# Side-chain swaps in a minibinder against calcium and integrin binding 1

The target is calcium and integrin binding 1 (CIB1), a small EF-hand protein. Its binding site is a broad hydrophobic groove formed by helices and loops, with charged residues along the rim.

Target sequence: MGGSASLLPREALGEYQELTFLSKQEILLAYKRFSELLPKEERENACSARVPKSRILTLPELRANPFQHRICHVFSTSDDGDDSMSFEDFLDMLSVFSDSATSDIKSHYAFRIFDFDDDGTLDRKDLEKLVNCLTGQGEESRLSTAEMEQLIQNILEESDIDKDGTINLSEFQHVVSRSPDFASSFKIVL

The starting binder has 66 residues, arranged as two helices joined by a loop.

Starting sequence: NPAFEPVKEQQRRLLRELRRYLRDKNNGSSSSSSSRSVLSRLVSASYAFFKEGKDKAEEEERRRRQ

Modelled complex:
Amino acid sequence: MGGSASLLPREALGEYQELTFLSKQEILLAYKRFSELLPKEERENACSARVPKSRILTLPELRANPFQHRICHVFSTSDDGDDSMSFEDFLDMLSVFSDSATSDIKSHYAFRIFDFDDDGTLDRKDLEKLVNCLTGQGEESRLSTAEMEQLIQNILEESDIDKDGTINLSEFQHVVSRSPDFASSFKIVL
Amino acid sequence: NPAFEPVKEQQRRLLRELRRYLRDKNNGSSSSSSSRSVLSRLVSASYAFFKEGKDKAEEEERRRRQ
């Protein structure tokens, strides 16, 4: 007895196919998974609902990801600052993380995810936060201050082409283009 | 939470690798001549967390089907 509360209208499905890299089947699966995050009484209007971040982060695909909060923030179009996600936001996230999205699109979104202060560049603070996400949040899981300073200096020496102390999108995309498995690895499949 | 153990192991492994990298740089031991920048390697390290999420989702689905 599924519990699918409502069907996605055919007109909306066609529009979503045009606006995303997702197949019809991927969109239908996404709609099912999104609807299941809503209370039963809200599932009839899932196309116009917003799911709280706390519910989005219960998805196994995101639950243990250290960048989970950044991912929600980057894809949420909420005006309320709560990083809640509409179905369209959810589809945009899956579209970018799909196998069909280009490396350029994926690298653009990776840059936004790592731009923790949303200022359009990766500065030393962003790089530090990136490293801390990758190595863990506990004190015993962090590089010492001196180690972190040296690491960031090495990153900037190698990647900051303009020598302005930050890494811009173009420099970041250049770096990512040399990673042979980026597009196939930077993905979320339902 | 057991879902977090593979992620924590990946994080500890990366921490050890970065410390080793920094020791090698301080000793002038750059003979490994990595063709990839440090930033590129960090971005690549982030991919493991997307793979772990996918593997856990598939494991949970299989268990529900038993």
């Amino acid at each position: 007895m599924g519990g699918s509360a409502s069907l996605l209208p055919r007109e909306a499905l066609g529009e979503y196919q045009e606006l995303t890299f997702l197949s019809k089947q991927e969109i239908l699966l996404a709609y099912k998974r999104f609807s299941e995050l809503l209370p039963k009484e809200e599932r009839e209007n899932a196309c116009s609902a917003r799911v709280p971040k706390s519910r989005i982060l219960t998805l196994p695909e995101l639950r243990a990801n250290p960048f989970q909060h950044r991912i929600c923030h980057v894809f949420s179009t909420s005006d309320d600052g709560d990083d809640s996600m509409s179905f369209e936001d959810f589809l945009d996230m899956l579209s970018v993380f799909s196998d069909s999205a280009t490396s350029d699109i994926k690298s653009h979104y990776a840059f936004r995810i790592f731009d923790f202060d949303d200022d359009g560049t990766l500065d030393r603070k962003d790089l530090e936060k990136l490293v801390n996400c990758l190595t863990g949040q506990g004190e015993e899981s962090r590089l010492s201050t001196a180690e972190m300073e040296q690491l960031i200096q090495n990153i900037l020496e190698e990647s900051d082409i303009d020598k302005d102390g930050t890494i811009n999108l173009s420099e970041f995309q250049h770096v990512v283009s040399r990673s042979p498995d980026f597009a196939s690895s930077f993905k979320i499949v339902l | 939470n057991p879902a977090f153990e593979p992620v924590k192991e990946q994080q500890r492994r990366l921490l050890r690798e970065l410390r080793r990298y920094l020791r090698d740089k301080n000793n002038g031991s750059s003979s490994s001549s990595s063709s990839r920048s440090v930033l590129s390697r960090l971005v690549s390290a982030s991919y493991a967390f997307f793979k772990e999420g996918k593997d856990k989702a598939e494991e949970e689905e299989r268990r529900r089907r038993q």

Binder helix 1 runs past target Ala64, Leu134 and Leu151, while helix 2 lies along the groove near target Phe172, Phe97 and Pro60. All structures here are computed, and every verdict on binding is a prediction from a modelled interface, not a measurement. Each round makes its swaps in the incumbent, the best design so far.

## Round 1: Leu15Trp, Arg19Gln, Phe49Met

With Leu15Trp, Arg19Gln and Phe49Met, predicted binding is weaker. In helix 1, Trp15 adds a hydrogen bond to the backbone of target Arg142, but Gln19 loses its own and trades a salt bridge with target Glu147 for a hydrogen bond. Met49 in helix 2 keeps the same partners. The lost charge pair may matter, though no swap is isolated. The starting design stays.

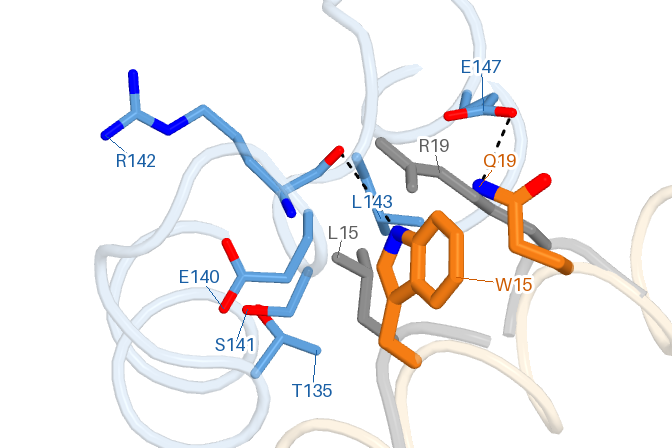
Leu15Trp and Arg19Gln, with old side chains gray, new ones orange, and target residues including Arg142 and Glu147 blue. Dashes in these pictures mark polar contacts in a single prediction; only those that persist from model to model count as bonds in the text.

## Round 2: Tyr47Ser, Phe50Ile, Gly53Glu

The helix 2 combination of Tyr47Ser, Phe50Ile and Gly53Glu is disfavored by the calculation. Ser47 gives up target Ser179 and Phe182, and Ile50 no longer reaches target Ile71, Phe97 or Phe186. Glu53 gains a salt bridge with target Arg63, apparently too little to offset removing two aromatic rings from the groove.

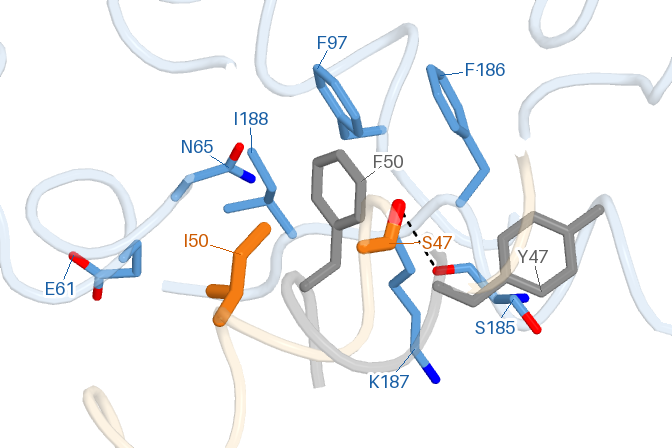
Phe50Ile and Tyr47Ser with target Glu61, Phe97, Ser185 and Phe186.

## Round 3: Ser46Phe

Ser46Phe makes computed binding go up. The serine, in helix 2, only grazes target Phe67, Phe114 and Leu134. The phenylalanine nestles among target Phe67, Ile71, Phe97, Ala110, Ile113 and Phe114. A large nonpolar ring probably fills a pocket that serine leaves mostly empty, outweighing contacts lost elsewhere. This design becomes the incumbent.

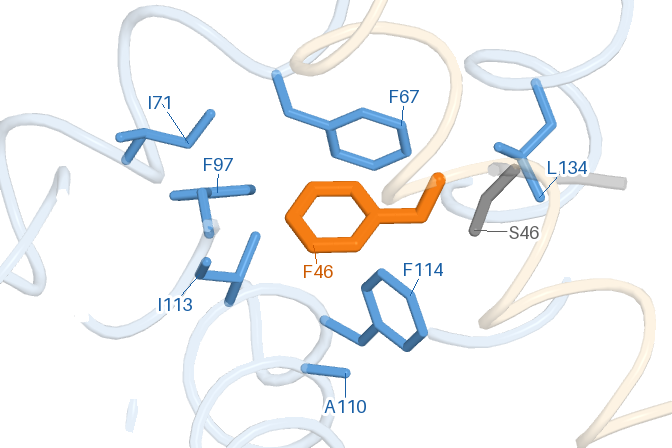
Ser46Phe with target Phe67, Ile71, Phe97, Ile113 and Phe114.

## Round 4: Ala3Val, Phe4Tyr, Leu14Thr

After Ala3Val, Phe4Tyr and Leu14Thr in helix 1, predicted binding is essentially unchanged. Val3 makes firmer contact with target Arg63, Tyr4 stays against target Ala64, and Thr14 still meets target Leu134 and Thr135. The preserved partners may explain the tolerance. None of the swaps is kept.

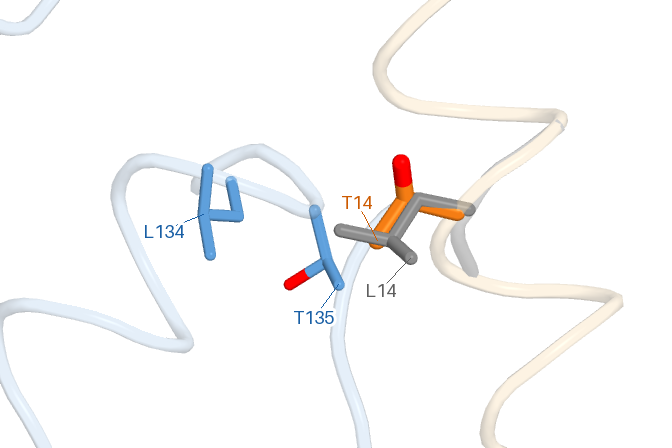
Leu14Thr beside target Leu134 and Thr135.

## Round 5: Phe4Tyr

On its own, Phe4Tyr leaves computed binding about level. Either ring rests against target Ala64, and the added hydroxyl finds no hydrogen-bond partner on the target. The incumbent retains Phe4.

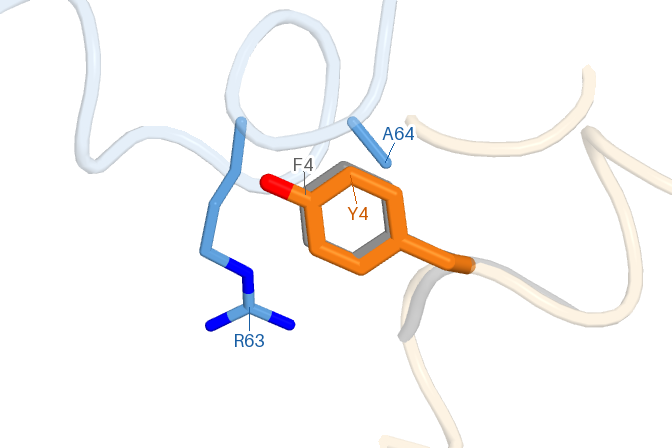
Phe4Tyr beside target Arg63 and Ala64.

## Round 6: Val38Ala

Val38Ala is neither favored nor disfavored by the calculation. At the start of helix 2, alanine loses target Leu151 but keeps target Ile155 and the hydrogen bond to target Glu158. That bond comes from the binder's backbone, which may be why a shorter side chain suffices. Val38 stays.

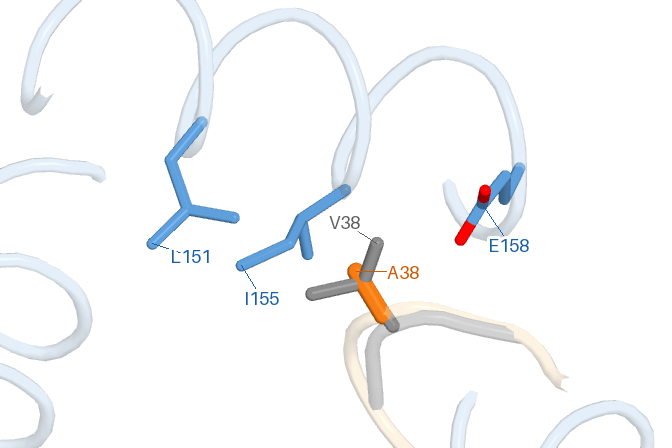
Val38Ala with target Leu151, Ile155 and Glu158.

## Round 7: Gln11His, Phe49Leu, Phe50Asn

Together, Gln11His, Phe49Leu and Phe50Asn make predicted binding much weaker. His11 moves its hydrogen bond from the backbone of target Cys133 to that of Leu134, and Leu49 loses target Phe67. Asn50 gives up target Leu62, Met93, Leu94 and Phe97, holding only a hydrogen bond to the backbone of target Glu61. The binder also shifts in the site. A polar amide in place of the ring at position 50 is a plausible cause, but the swaps cannot be separated.

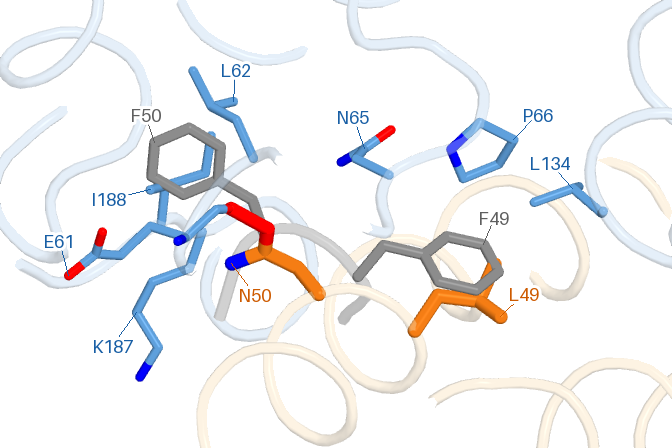
Phe50Asn and Phe49Leu with target Glu61, Leu62, Pro66 and Leu134.

## Round 8: Ala3Ile, Arg36Leu, Phe46Val

Ala3Ile, Arg36Leu and Phe46Val are expected to reduce affinity greatly. Ile3 leans on target Arg63, and binder loop position 36 remains on the fringe of the interface. Val46 keeps target Phe67 and Phe114 but falls short of Ile71, Phe97, Ala110 and Ile113. Emptying this pocket probably accounts for much of the loss.

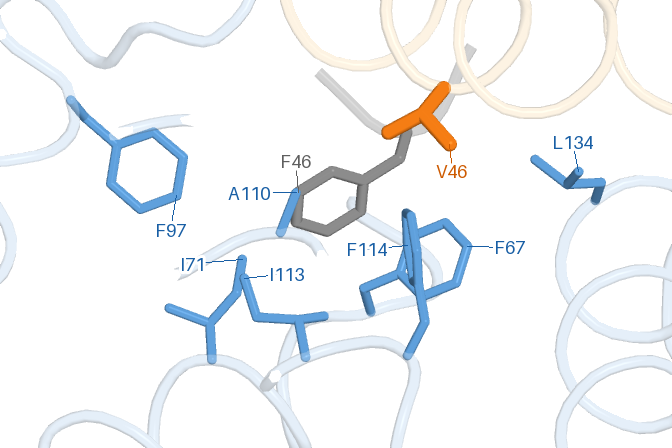
Phe46Val with target Phe67, Ile71, Phe97 and Phe114.

## Round 9: Arg64Gln

With Arg64Gln, predicted binding is about the same. Near the end of helix 2, the arginine forms a salt bridge with target Glu36 but also sits close to the positive target Lys32. Glutamine makes no lasting contact, so an attraction and a repulsion vanish together and may cancel. The incumbent stands.

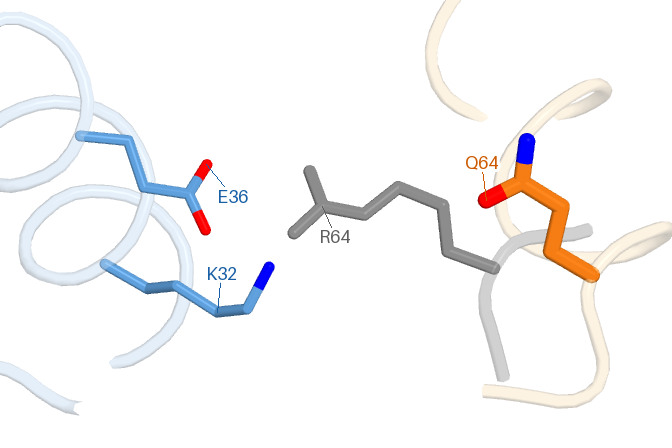
Arg64Gln with target Lys32 and Glu36.

## Round 10: Phe49Glu

Phe49Glu sends computed binding sharply down. The phenylalanine lies against target Pro66, Phe67 and Leu134, whereas the glutamate merely brushes target Val189. The binder changes position, and its Phe46 loses target Ile71. Burying a carboxylate means stripping away its water, which likely makes it a poor fit for this nonpolar patch.

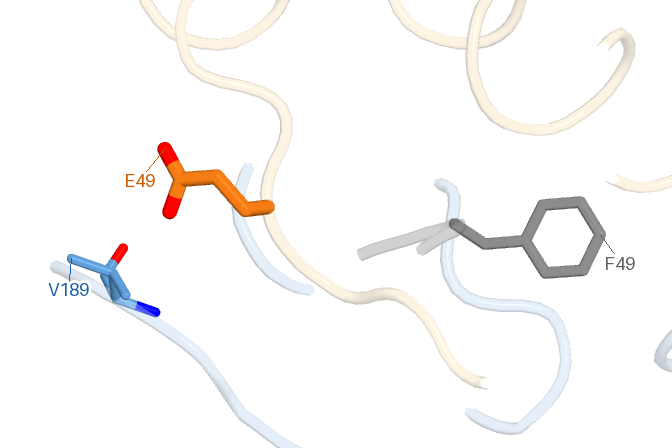
Phe49Glu near target Val189, with the old binder overlaid on the new pose.

## Round 11: Arg64Ser

Arg64Ser is expected to have little effect on affinity. Like glutamine, serine loses both the salt bridge with target Glu36 and the unfavorable approach to target Lys32. The two rounds suggest that this arginine contributes little on balance, though it remains in the incumbent.

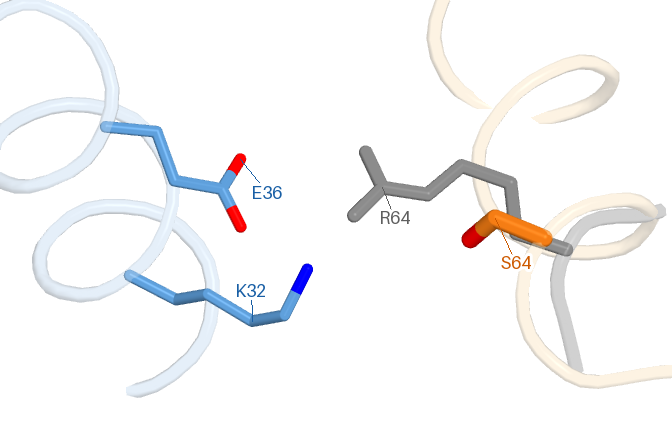
Arg64Ser with target Lys32 and Glu36.

## Round 12: Phe4Leu

After Phe4Leu, computed binding holds roughly steady. Leucine covers target Ala64 just as phenylalanine and tyrosine do, so this small rim contact does not seem to need an aromatic ring. The swap is not carried forward.

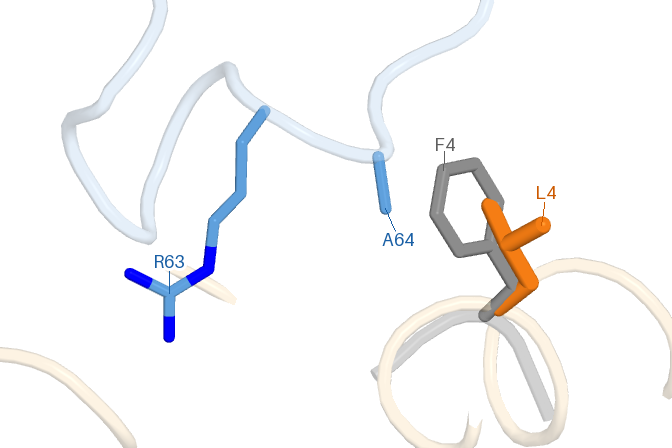
Phe4Leu beside target Arg63 and Ala64.

## Round 13: Ala3Val, Phe46Val, Gly53Tyr

With Ala3Val, Phe46Val and Gly53Tyr, predicted binding is reduced. Val3 only skims target Arg63 and Ala64, and Tyr53 finds no stable partner. Val46 touches target Phe67, Phe114 and Leu134 but again misses Ile71, Phe97, Ala110 and Ile113, the likeliest source of the loss. The contacts do not clearly explain why the drop is smaller than in round 8.

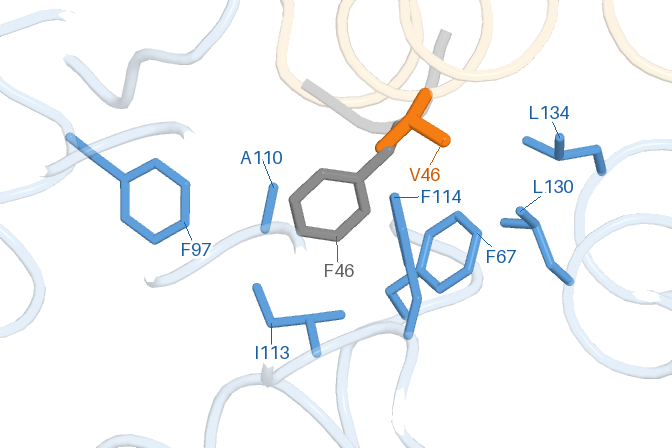
Phe46Val with target Phe67, Phe97, Phe114 and Leu134.

## Round 14: Phe46His

Phe46His is strongly disfavored by the calculation. Histidine keeps target Phe67 and picks up target Phe186, but loses the rest of the pocket. Neighboring binder Tyr47 also parts from target Phe97. As a lone swap, this suggests that a flat ring is not enough: the smaller, polar imidazole seems poorly suited to a hydrocarbon lining.

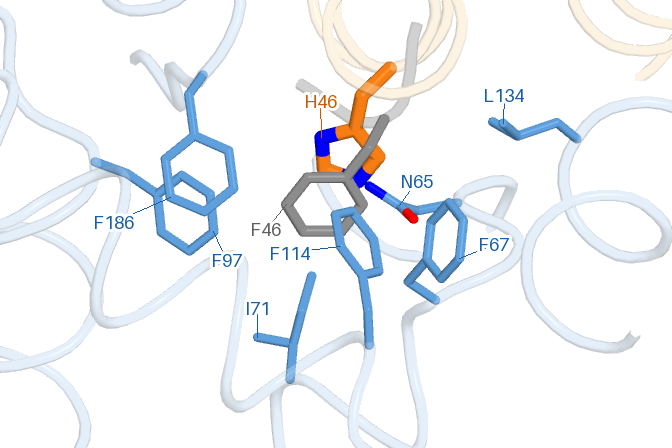
Phe46His with target Phe67, Phe97, Phe114 and Phe186.

## Round 15: Asn1Asp, Ser44Ala, Phe49Ile

With Asn1Asp, Ser44Ala and Phe49Ile, predicted binding is stronger. At the binder's N terminus, Asp1 forms a salt bridge with target Arg63, where asparagine has no regular partner. Ala44 has little contact with the target, like the serine before it, though alanine generally stabilizes helices. Ile49 stays nonpolar but only lightly touches target Asn65, Pro66 and Leu134, a looser fit than the phenylalanine's. Elsewhere, binder Leu42 gains target Val131.

The salt bridge and a steadier helix are both plausible contributors, but no single swap can be credited. All three join Phe46 in the new incumbent.

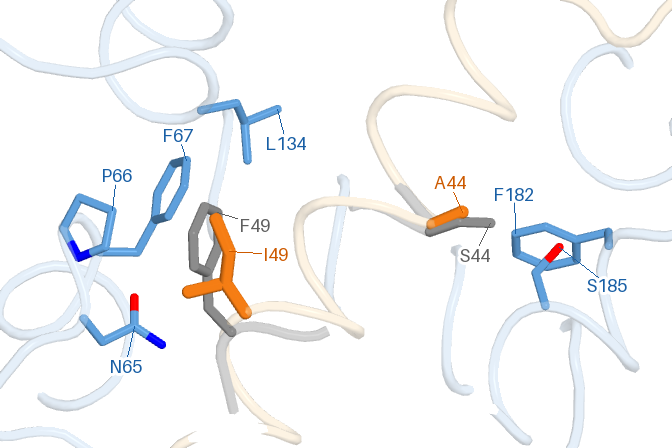
Phe49Ile and Ser44Ala with target Pro66, Phe67, Leu134 and Ser185.

## Round 16: Arg19Lys, Phe46Ile, Ala48Gln

Under Arg19Lys, Phe46Ile and Ala48Gln, computed binding goes down steeply. Lys19 preserves the salt bridge with target Glu147 but loses the hydrogen bond to target Arg142, and position 48 stays clear of the target. Ile46 meets only target Phe114 and Leu134, giving up Phe67, Ile71, Phe97 and Ile113. Although not isolated, this swap echoes the valine rounds: a short, branched side chain seems unable to fill the pocket.

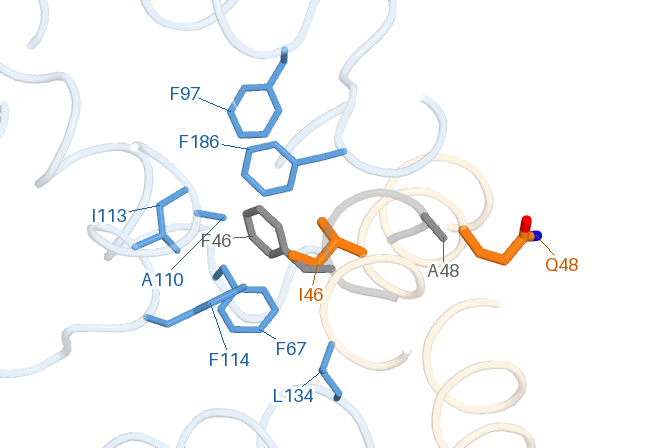
Phe46Ile and Ala48Gln with target Phe67, Phe97, Phe114 and Leu134.

## Round 17: Ala3Val, Tyr47Phe, Ala48Tyr

Ala3Val, Tyr47Phe and Ala48Tyr leave predicted binding virtually unchanged. Phe47 lacks the hydroxyl that bonds to the backbone of target Lys106, but its ring stays against that residue and target Phe97. Val3 settles against target Arg63 and Ala64, and Tyr48 newly reaches target Ile188. Either the hydrogen bond is dispensable or other changes compensate. The incumbent remains.

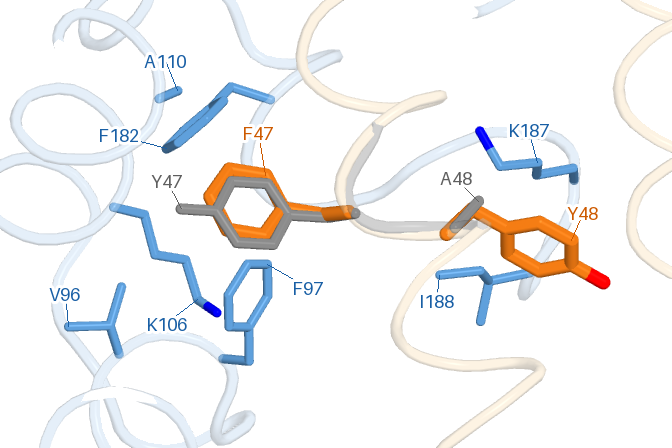
Tyr47Phe and Ala48Tyr with target Phe97, Lys106 and Ile188.

## Round 18: Val7Leu, Leu15Lys, Leu22Met

The helix 1 swaps Val7Leu, Leu15Lys and Leu22Met come out about neutral in the calculation. Leu7 exchanges target Ala64 for Pro66. Lys15 keeps target Thr135, Ser141 and Leu143, probably through its long aliphatic stem, and bonds to the Ser141 backbone. Met22 keeps its neighbors and adds a hydrogen bond from its backbone to target Gln150. The extra bonds bring no net predicted gain, and the swaps are dropped.

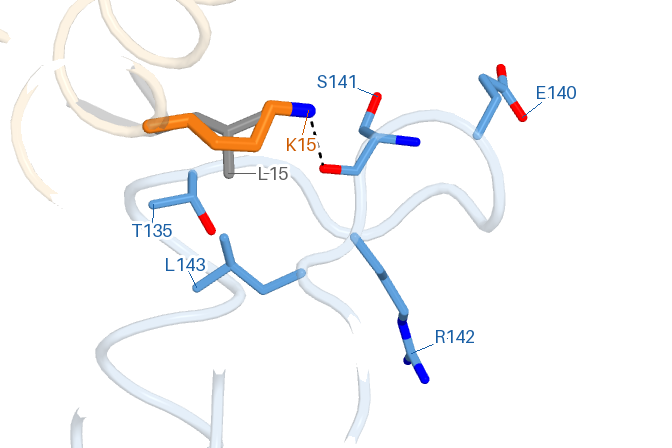
Leu15Lys with target Thr135, Ser141 and Leu143.

## The final design

The best design overall is the incumbent from round 15, carrying Asn1Asp, Ser44Ala, Ser46Phe and Phe49Ile. Its predicted binding is much stronger than that of the start, and its interface is modelled with confidence.

Final sequence: DPAFEPVKEQQRRLLRELRRYLRDKNNGSSSSSSSRSVLSRLVAAFYAIFKEGKDKAEEEERRRRQ

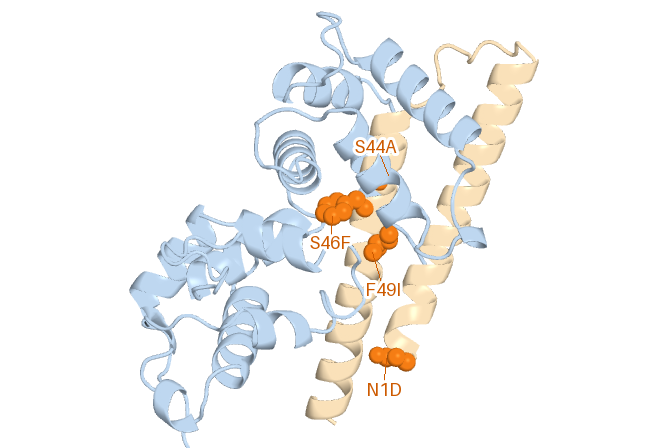
The whole final complex, with the target pale blue, the binder pale orange, and side chains that differ from the start as orange spheres.

## What this target wants from a binder

Above all, the predictions favor phenylalanine at binder position 46, in the pocket lined by target Phe67, Ile71, Phe97, Ile113 and Phe114. Serine and histidine fare worse in direct comparisons, as does every combination containing valine or isoleucine there. Aromatic rings at binder positions 47 and 50 also appear useful, with tyrosine or phenylalanine acceptable at 47, although that evidence comes from combined swaps. Binder position 49 seems to need nonpolar character more than a ring.

Around this core, binder Leu39, Leu42 and Val43 extend the modelled hydrophobic face. At the rim, the favored design pairs binder Asp1 with target Arg63 and binder Arg19 with target Glu147, though neither pair is tested alone. Binder positions 4, 38 and 64 tolerate the swaps tried without any predicted benefit.

The predictions argue against shrinking the aromatic side chains in the groove, placing polar groups at binder positions 46 or 50, or putting a negative charge at 49. They favor filling the hydrophobic groove and keeping charged side chains at its edge.